Scientist: The target is a DUF3305 domain-containing protein from Pseudomonadota: MEHGPVTLRLAVIMELRVLHNKWTDHVWEARALQPEGPESPAAPVVFSKSAAATQWMFPPLDFTLYTDEADNYLLNVTAAEPRIFVMWRPDEDADPPVRPMQLSASYGEAARWMDSGEKVDGLPMPADIRDWIEAFARRFQKAPEPRRQKRFARTGDGNTHYGGGGHGR

The starting design is a 73-residue minibinder: MISLRKFEGLSAEEIERELYKYIKELGKGNDLIPQILSSSDGELGYAIYVKKENKFYFKDTLEEALKFIEKYQ

Structure prediction before any mutation:
Amino acid sequence: MEHGPVTLRLAVIMELRVLHNKWTDHVWEARALQPEGPESPAAPVVFSKSAAATQWMFPPLDFTLYTDEADNYLLNVTAAEPRIFVMWRPDEDADPPVRPMQLSASYGEAARWMDSGEKVDGLPMPADIRDWIEAFARRFQKAPEPRRQKRFARTGDGNTHYGGGGHGR
Amino acid sequence: MISLRKFEGLSAEEIERELYKYIKELGKGNDLIPQILSSSDGELGYAIYVKKENKFYFKDTLEEALKFIEKYQ
Repeated sequence: MEHGPVTLRLAVIMELRVLHNKWTDHVWEARALQPEGPESPAAPVVFSKSAAATQWMFPPLDFTLYTDEADNYLLNVTAAEPRIFVMWRPDEDADPPVRPMQLSASYGEAARWMDSGEKVDGLPMPADIRDWIEAFARRFQKAPEPRRQKRFARTGDGNTHYGGGGHGR
Repeated sequence: MISLRKFEGLSAEEIERELYKYIKELGKGNDLIPQILSSSDGELGYAIYVKKENKFYFKDTLEEALKFIEKYQ
């Protein structure tokens, strides 16, 4: 039986789309994910550019599955439209002035981010990643014994819980 | 098939580098990208990304990962 969290590395592609607007002339969104690889950048780089939109590929982030989030993953991967959630923030001093911060497959984590006012985009989950997450989650959805230090928190996180609290269920 | 003993005693980072070298030796470096699925308590598996398919293949053991790499055309 596997223990501890498992991490896949993915690069976020952020898109700036130009609007003919009333209040704003552009909108930022997370649009795509790519695996870490030899072409992964150390700093954001233009990935594509057109008259309507510019996309940047960002340095890879960790996409981590935690054993204590298994039920949240199952809610997601069994839904009609499974999602990978990207939390990102404005970063006025950066170029481009946005930064993807975290990835998650947990409905509970995404909900906590949105409740905190963070910007969150849900990207369609590819079938290969969905199957992998489902296999992981079904192995750990009924842990035989609770981990002591996780009852109120988290560990190395390993542990656990990357936050633990919000879905306190 | 490359011998599993070549990987004995290697760290996760060393295994990933050796997998990538082997992929290149087989002439598949433009298409296959390996990752070790790392965790706080050690590796849990292997992800082989296939660029032509835009798809990950997840393997539980090094032997399974190596078999996939060798059989991929």

Where does it sit?

Colleague: Against the target's strand from Val6 to Leu10, the loop before it, the stretch from Pro35 to Pro38, and a helix bearing Asp128, Ile129 and Trp132. All structures and binding effects here are computed, not measured.

Scientist: The first mutant has valine in place of binder Ile36, phenylalanine in place of Leu37 and asparagine in place of Ser40. Leu37 rests against target Leu8 and Trp132, while Ile36 and Ser40 graze target Thr7 and Pro5. Does it enhance binding?

Colleague: No, predicted binding falls sharply, and no reliable pose emerges. Phenylalanine may crowd the leucine's niche, but three replacements share the blame.

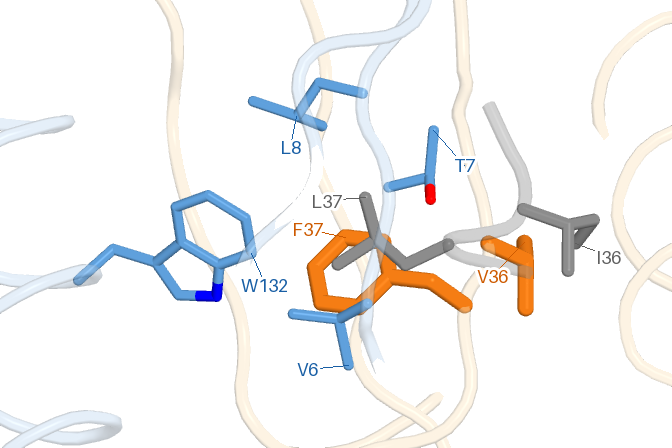
Phenylalanine at binder 37 and valine at 36 near target Thr7, Leu8 and Trp132, with old side chains gray, new ones orange and target residues blue. These views use one predicted model apiece and draw its polar contacts as dashes; a bond that most other predictions lack is treated as absent in the text.

Scientist: Binder strand residue Gln35 lies against target Arg9 and hydrogen-bonds to its backbone. Does alanine in its place outperform the starting design?

Colleague: No, it is predicted to underperform badly, with no dependable docking. A methyl group cannot make that hydrogen bond, which probably helps position the binder.

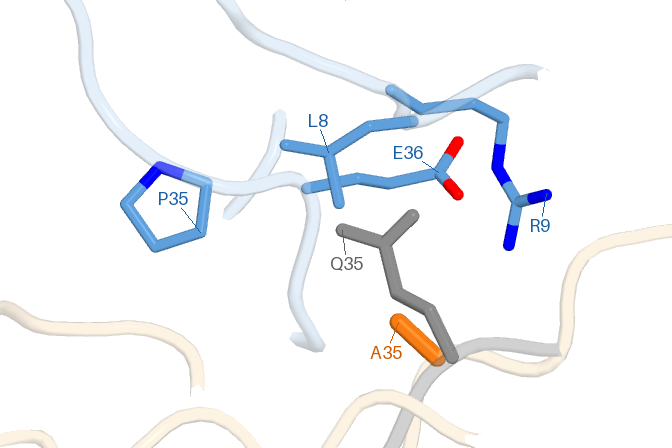
Alanine at binder 35, overlaid on the earlier pose, near target Leu8 and Arg9.

Scientist: Take glutamate in place of Ser38 and asparagine in place of Ser39. These binder loop serines together skim target His3 through Thr7. Tell me whether binding is better or worse.

Colleague: Much worse in the prediction, and the pose is uncertain. Both side chains grow, but their effects cannot be separated here.

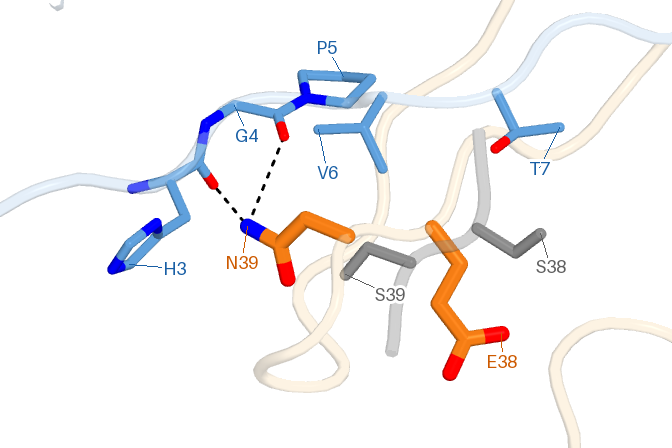
Glutamate at binder 38 and asparagine at 39 beside target His3 through Thr7.

Scientist: Now phenylalanine in place of binder Tyr49, which touches target Pro35, and tyrosine in place of Phe56. That ring meets target Leu8, Leu10, Pro35 and Ile129, and its backbone hydrogen-bonds to target Asp128. Is the association less stable?

Colleague: Yes, far less by computation, with no convincing pose. Burying a hydroxyl among nonpolar residues could be costly, though losing Tyr49's hydroxyl may matter too.

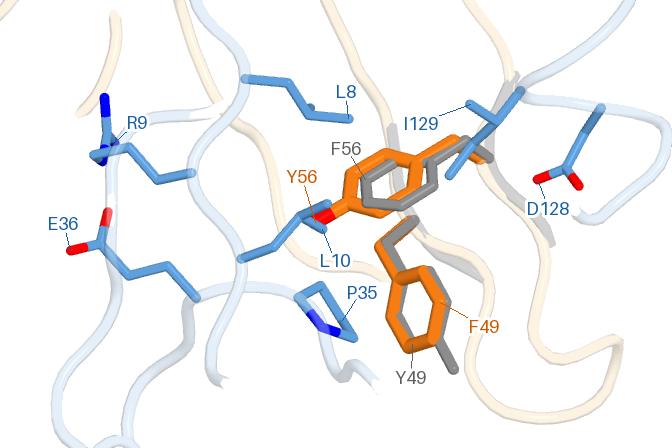
Tyrosine at binder 56 and phenylalanine at 49, overlaid on the earlier pose, near target Leu8, Leu10, Pro35 and Ile129.

Scientist: Binder Lys28 sits in a loop with no lasting target contact. Does leucine in its place enhance binding?

Colleague: No, predicted binding is essentially unaltered. Leucine also stays clear of the target, which probably explains it. The starting sequence remains the working design.

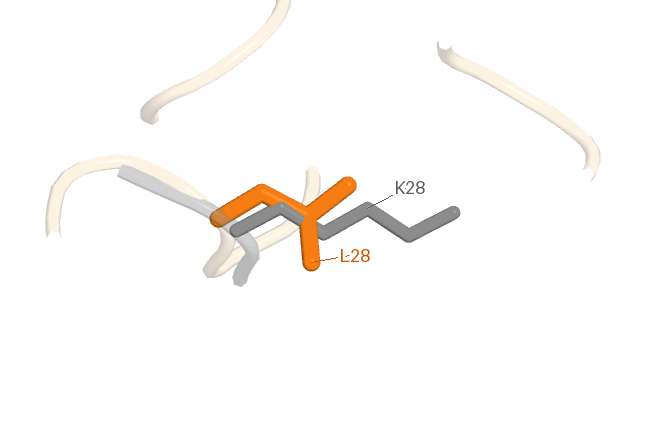
Leucine at binder 28, with no target residue close enough to show.

Scientist: What about glutamate in place of binder Ser38 alone, where serine brushes target Pro5, Val6 and Thr7? Does that outperform the working design?

Colleague: No, it is expected to underperform. Glutamate still brushes target Pro5 and Val6 but loses Thr7. A longer, charged side chain may fit poorly so near the target's strand.

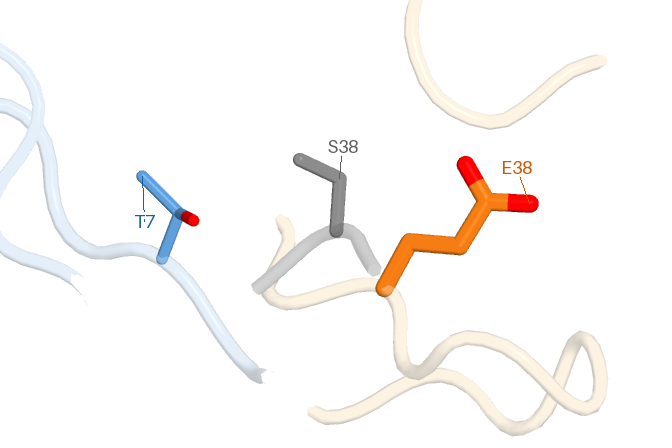
Glutamate at binder 38 near target Thr7.

Scientist: Consider serine in place of binder Ile36, glutamine in place of Ser40 and leucine in place of Phe58. The first two graze target Thr7 and Pro5, and Phe58 leans on target Trp132. Better or worse?

Colleague: Predicted to be far worse, without a trustworthy pose. Losing the contact between aromatic rings is a plausible cause, although it is not isolated.

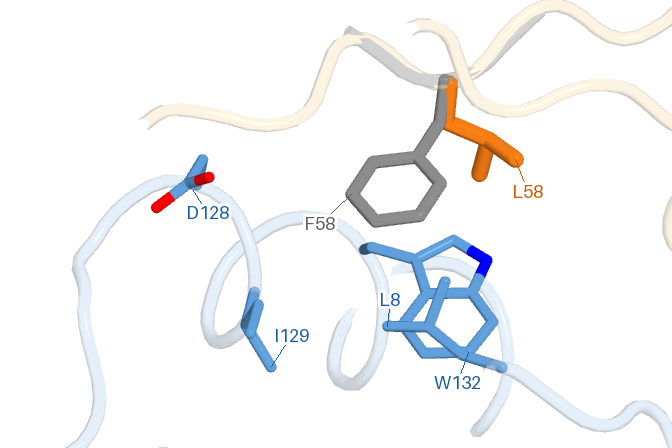
Leucine at binder 58, overlaid on the earlier pose, near target Leu8, Ile129 and Trp132.

Scientist: Does isoleucine in place of binder Leu37, the neighbor of target Leu8 and Trp132, make the association less stable?

Colleague: Yes, the modelled association is much less stable. Isoleucine keeps target Trp132 but trades Leu8 for Val6. It branches closer to the backbone than leucine, so shape seems to matter beyond hydrophobicity.

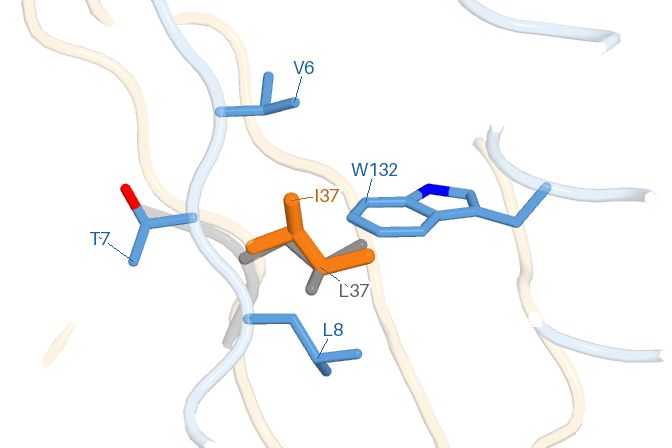
Isoleucine at binder 37 among target Val6, Leu8 and Trp132.

Scientist: Next is serine in place of binder Asp41, which lies against target His3, with tyrosine in place of Phe56, amid the target's nonpolar cluster around Leu10. Does this enhance binding?

Colleague: No, predicted binding drops steeply and the placement is unreliable. Both mutants carrying Tyr56 fare poorly, which casts suspicion on its hydroxyl, but each has a second replacement.

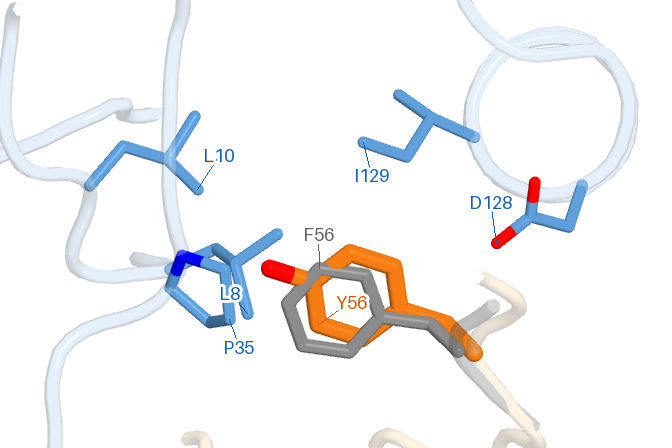
Tyrosine at binder 56 near target Leu8, Leu10, Pro35 and Ile129.

Scientist: Binder strand residue Ile36 only grazes target Thr7. Does glutamate in its place outperform the working design?

Colleague: Yes, it is predicted to outperform, and this mutant becomes the working design. Glutamate itself still only grazes target Thr7, but binder Leu37 gains a backbone-to-backbone hydrogen bond with that residue. The benefit may come from the main chain settling against the target's strand.

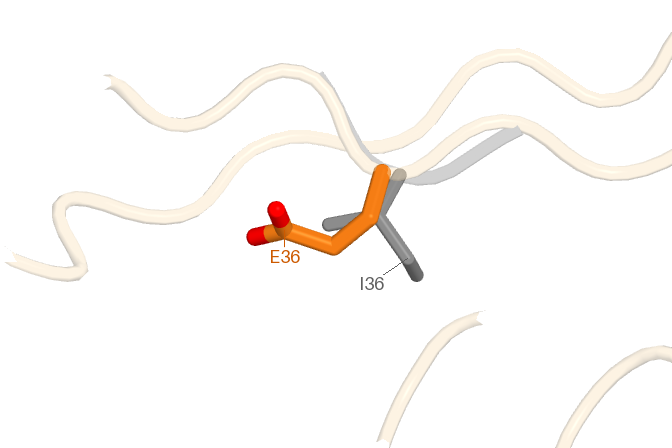
Glutamate at binder 36, with no target residue near enough to draw.

Scientist: On that background, take glutamate in place of binder Ser38, aspartate in place of Ser40 and glutamate in place of helix residue Lys67. Ser38 skims target Pro5, and the others make no regular contact. Better or worse?

Colleague: Far worse, as computed, with no settled pose. Glu38 is already unfavorable alone in the starting design, so it may contribute here.

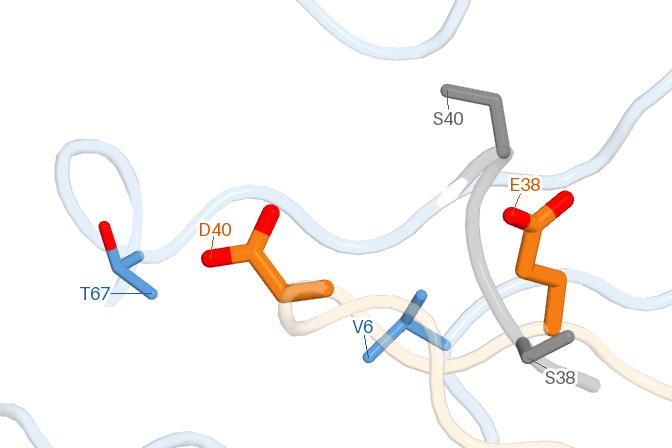
Glutamate at binder 38 and aspartate at 40, with target Val6 and Thr67.

Scientist: Now leucine in place of binder Lys28, and aspartates in place of Ser40 and Glu43. Of these loop residues, only Glu43 reaches the target, lightly, at His3. Is the association less stable?

Colleague: No, it is predicted to be more stable, and all three replacements join the working design. Binder Leu28 and Asp43 make no persistent contact, Asp40 brushes target Gly4, and binder Leu44 now nestles against that glycine. The loop may fit more closely, but no single replacement can take the credit.

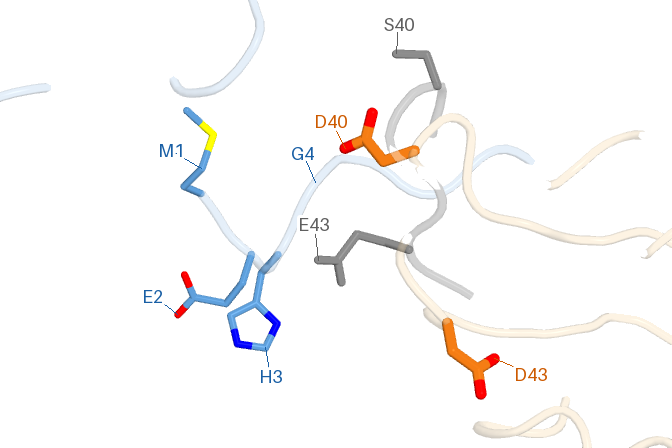
Aspartates at binder 40 and 43 near target Met1 through Gly4.

Scientist: This mutant has methionine in place of binder Tyr20, phenylalanine in place of Ser38 and arginine in place of Phe56. Helix residue Tyr20 rests on target Pro38, Ser38 skims target Pro5, and Phe56 occupies the nonpolar cluster. Does it enhance binding?

Colleague: No, expected binding is greatly reduced, and no credible pose appears. A charge among leucines is a likely liability, though the other replacements could also hurt.

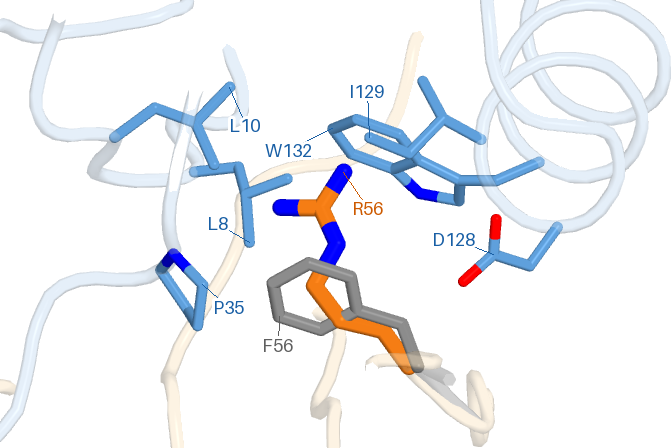
Arginine at binder 56, overlaid on the earlier pose, near target Leu8, Leu10, Asp128 and Ile129.

Scientist: Take leucine in place of binder Ile33, which contacts target Gly37 and Pro38, and tyrosine in place of Leu37, which holds target Thr7, Leu8 and Trp132. Does that outperform the working design?

Colleague: No, it is predicted to underperform by a wide margin, with its position unresolved. That fits a tight shape requirement at binder 37, although Leu33 may contribute.

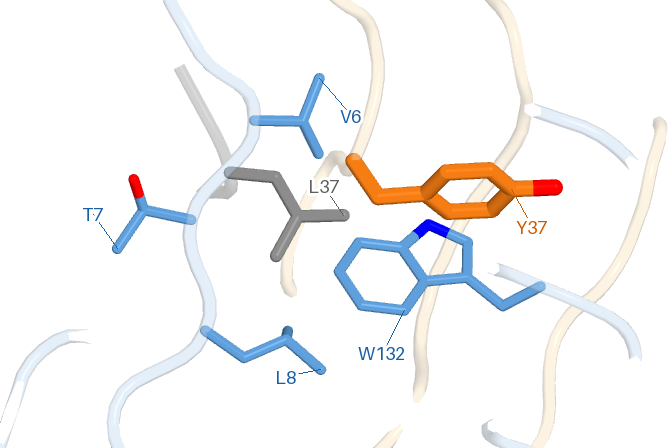
Tyrosine at binder 37 near target Val6, Thr7, Leu8 and Trp132.

Scientist: Binder helix residue Glu16 forms a salt bridge with target Arg9, while lying near the like-charged target Glu36. With arginine in its place, and tryptophan in place of Phe56 in the nonpolar cluster, is binding better or worse?

Colleague: Much worse in the model. Arg16 loses the salt bridge and finds no stable partner. Trp56 adds target Pro126 but gives up Leu8. Binder Gln35 gains a hydrogen bond to the target's Glu36 backbone, and the backbone bond to target Thr7 moves from binder Leu37 to Ser38. Binder Ile33 and Leu44 also lose target Gly37 and Gly4, respectively. The interface seems to shift, and either replacement could be responsible.

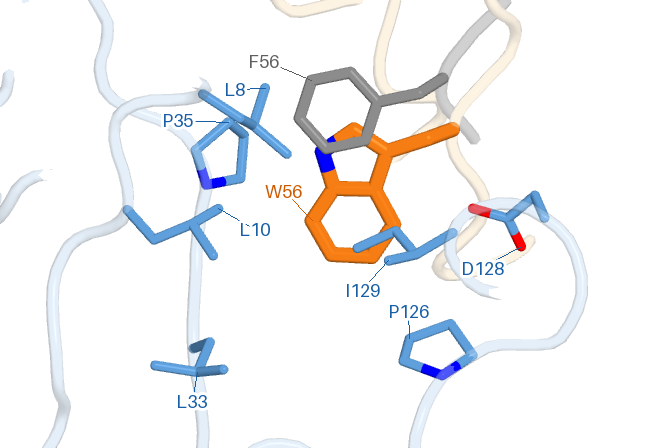
Tryptophan at binder 56 near target Leu8, Leu10, Pro35, Pro126 and Ile129.

Scientist: Take asparagine in place of binder Ser39, which grazes target Pro5, and glycine in place of Asn54, a strand residue with no regular contact. Is the association less stable?

Colleague: No, the computed association becomes more stable, and both replacements are kept. Asn39 hydrogen-bonds to target Thr7, probably because its amide reaches farther than serine's hydroxyl. Gly54 stays off the target but could affect the fold, so the credit is shared. Asn39's earlier poor showing comes alongside Glu38, in a different background.

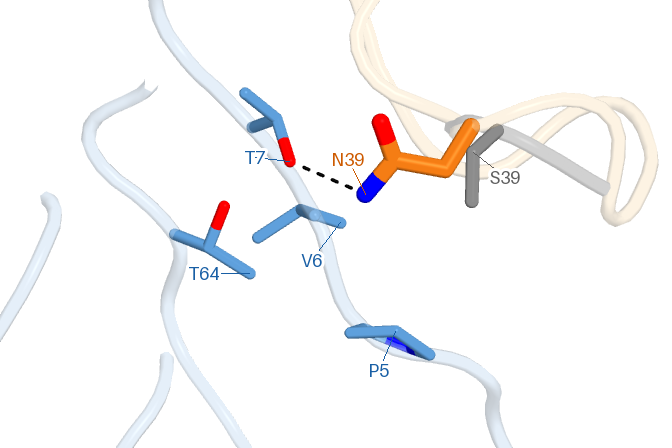
Asparagine at binder 39 near target Pro5, Val6, Thr7 and Thr64.

Scientist: Which design is best overall?

Colleague: That one, carrying Leu28, Glu36, Asn39, Asp40, Asp43 and Gly54. It is predicted to bind far better than the start, with a confidently modelled interface: MISLRKFEGLSAEEIERELYKYIKELGLGNDLIPQELSNDDGDLGYAIYVKKEGKFYFKDTLEEALKFIEKYQ

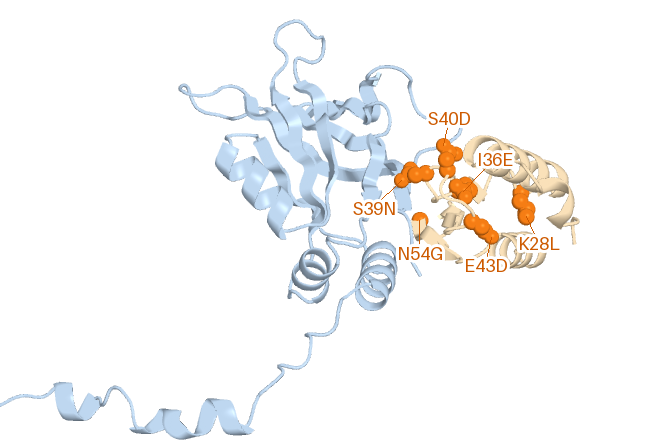
The final complex, with the target pale blue, the binder pale orange and side chains that differ from the start as orange spheres.

Scientist: So what does this target want from a binder?

Colleague: The predictions favor a precisely shaped nonpolar core: binder Leu37, Phe56 and Phe58 together covering target Leu8, Leu10, Pro35, Ile129 and Trp132. Binder Tyr20, Ile33 and Tyr49 cover target Pro35 and Pro38 between them.

They also favor polar anchors along the target's strand: binder Gln35 and an acidic Glu16 for Arg9, and the Leu37 backbone and Asn39 amide for Thr7. Glutamate suits binder 36, apparently indirectly.

They argue against alanine at binder 35, isoleucine at 37 and glutamate at 38, each unfavorable alone. Aromatic rings at 37 and bulkier or more polar residues at 56 also look best avoided, though that evidence comes only from combined replacements.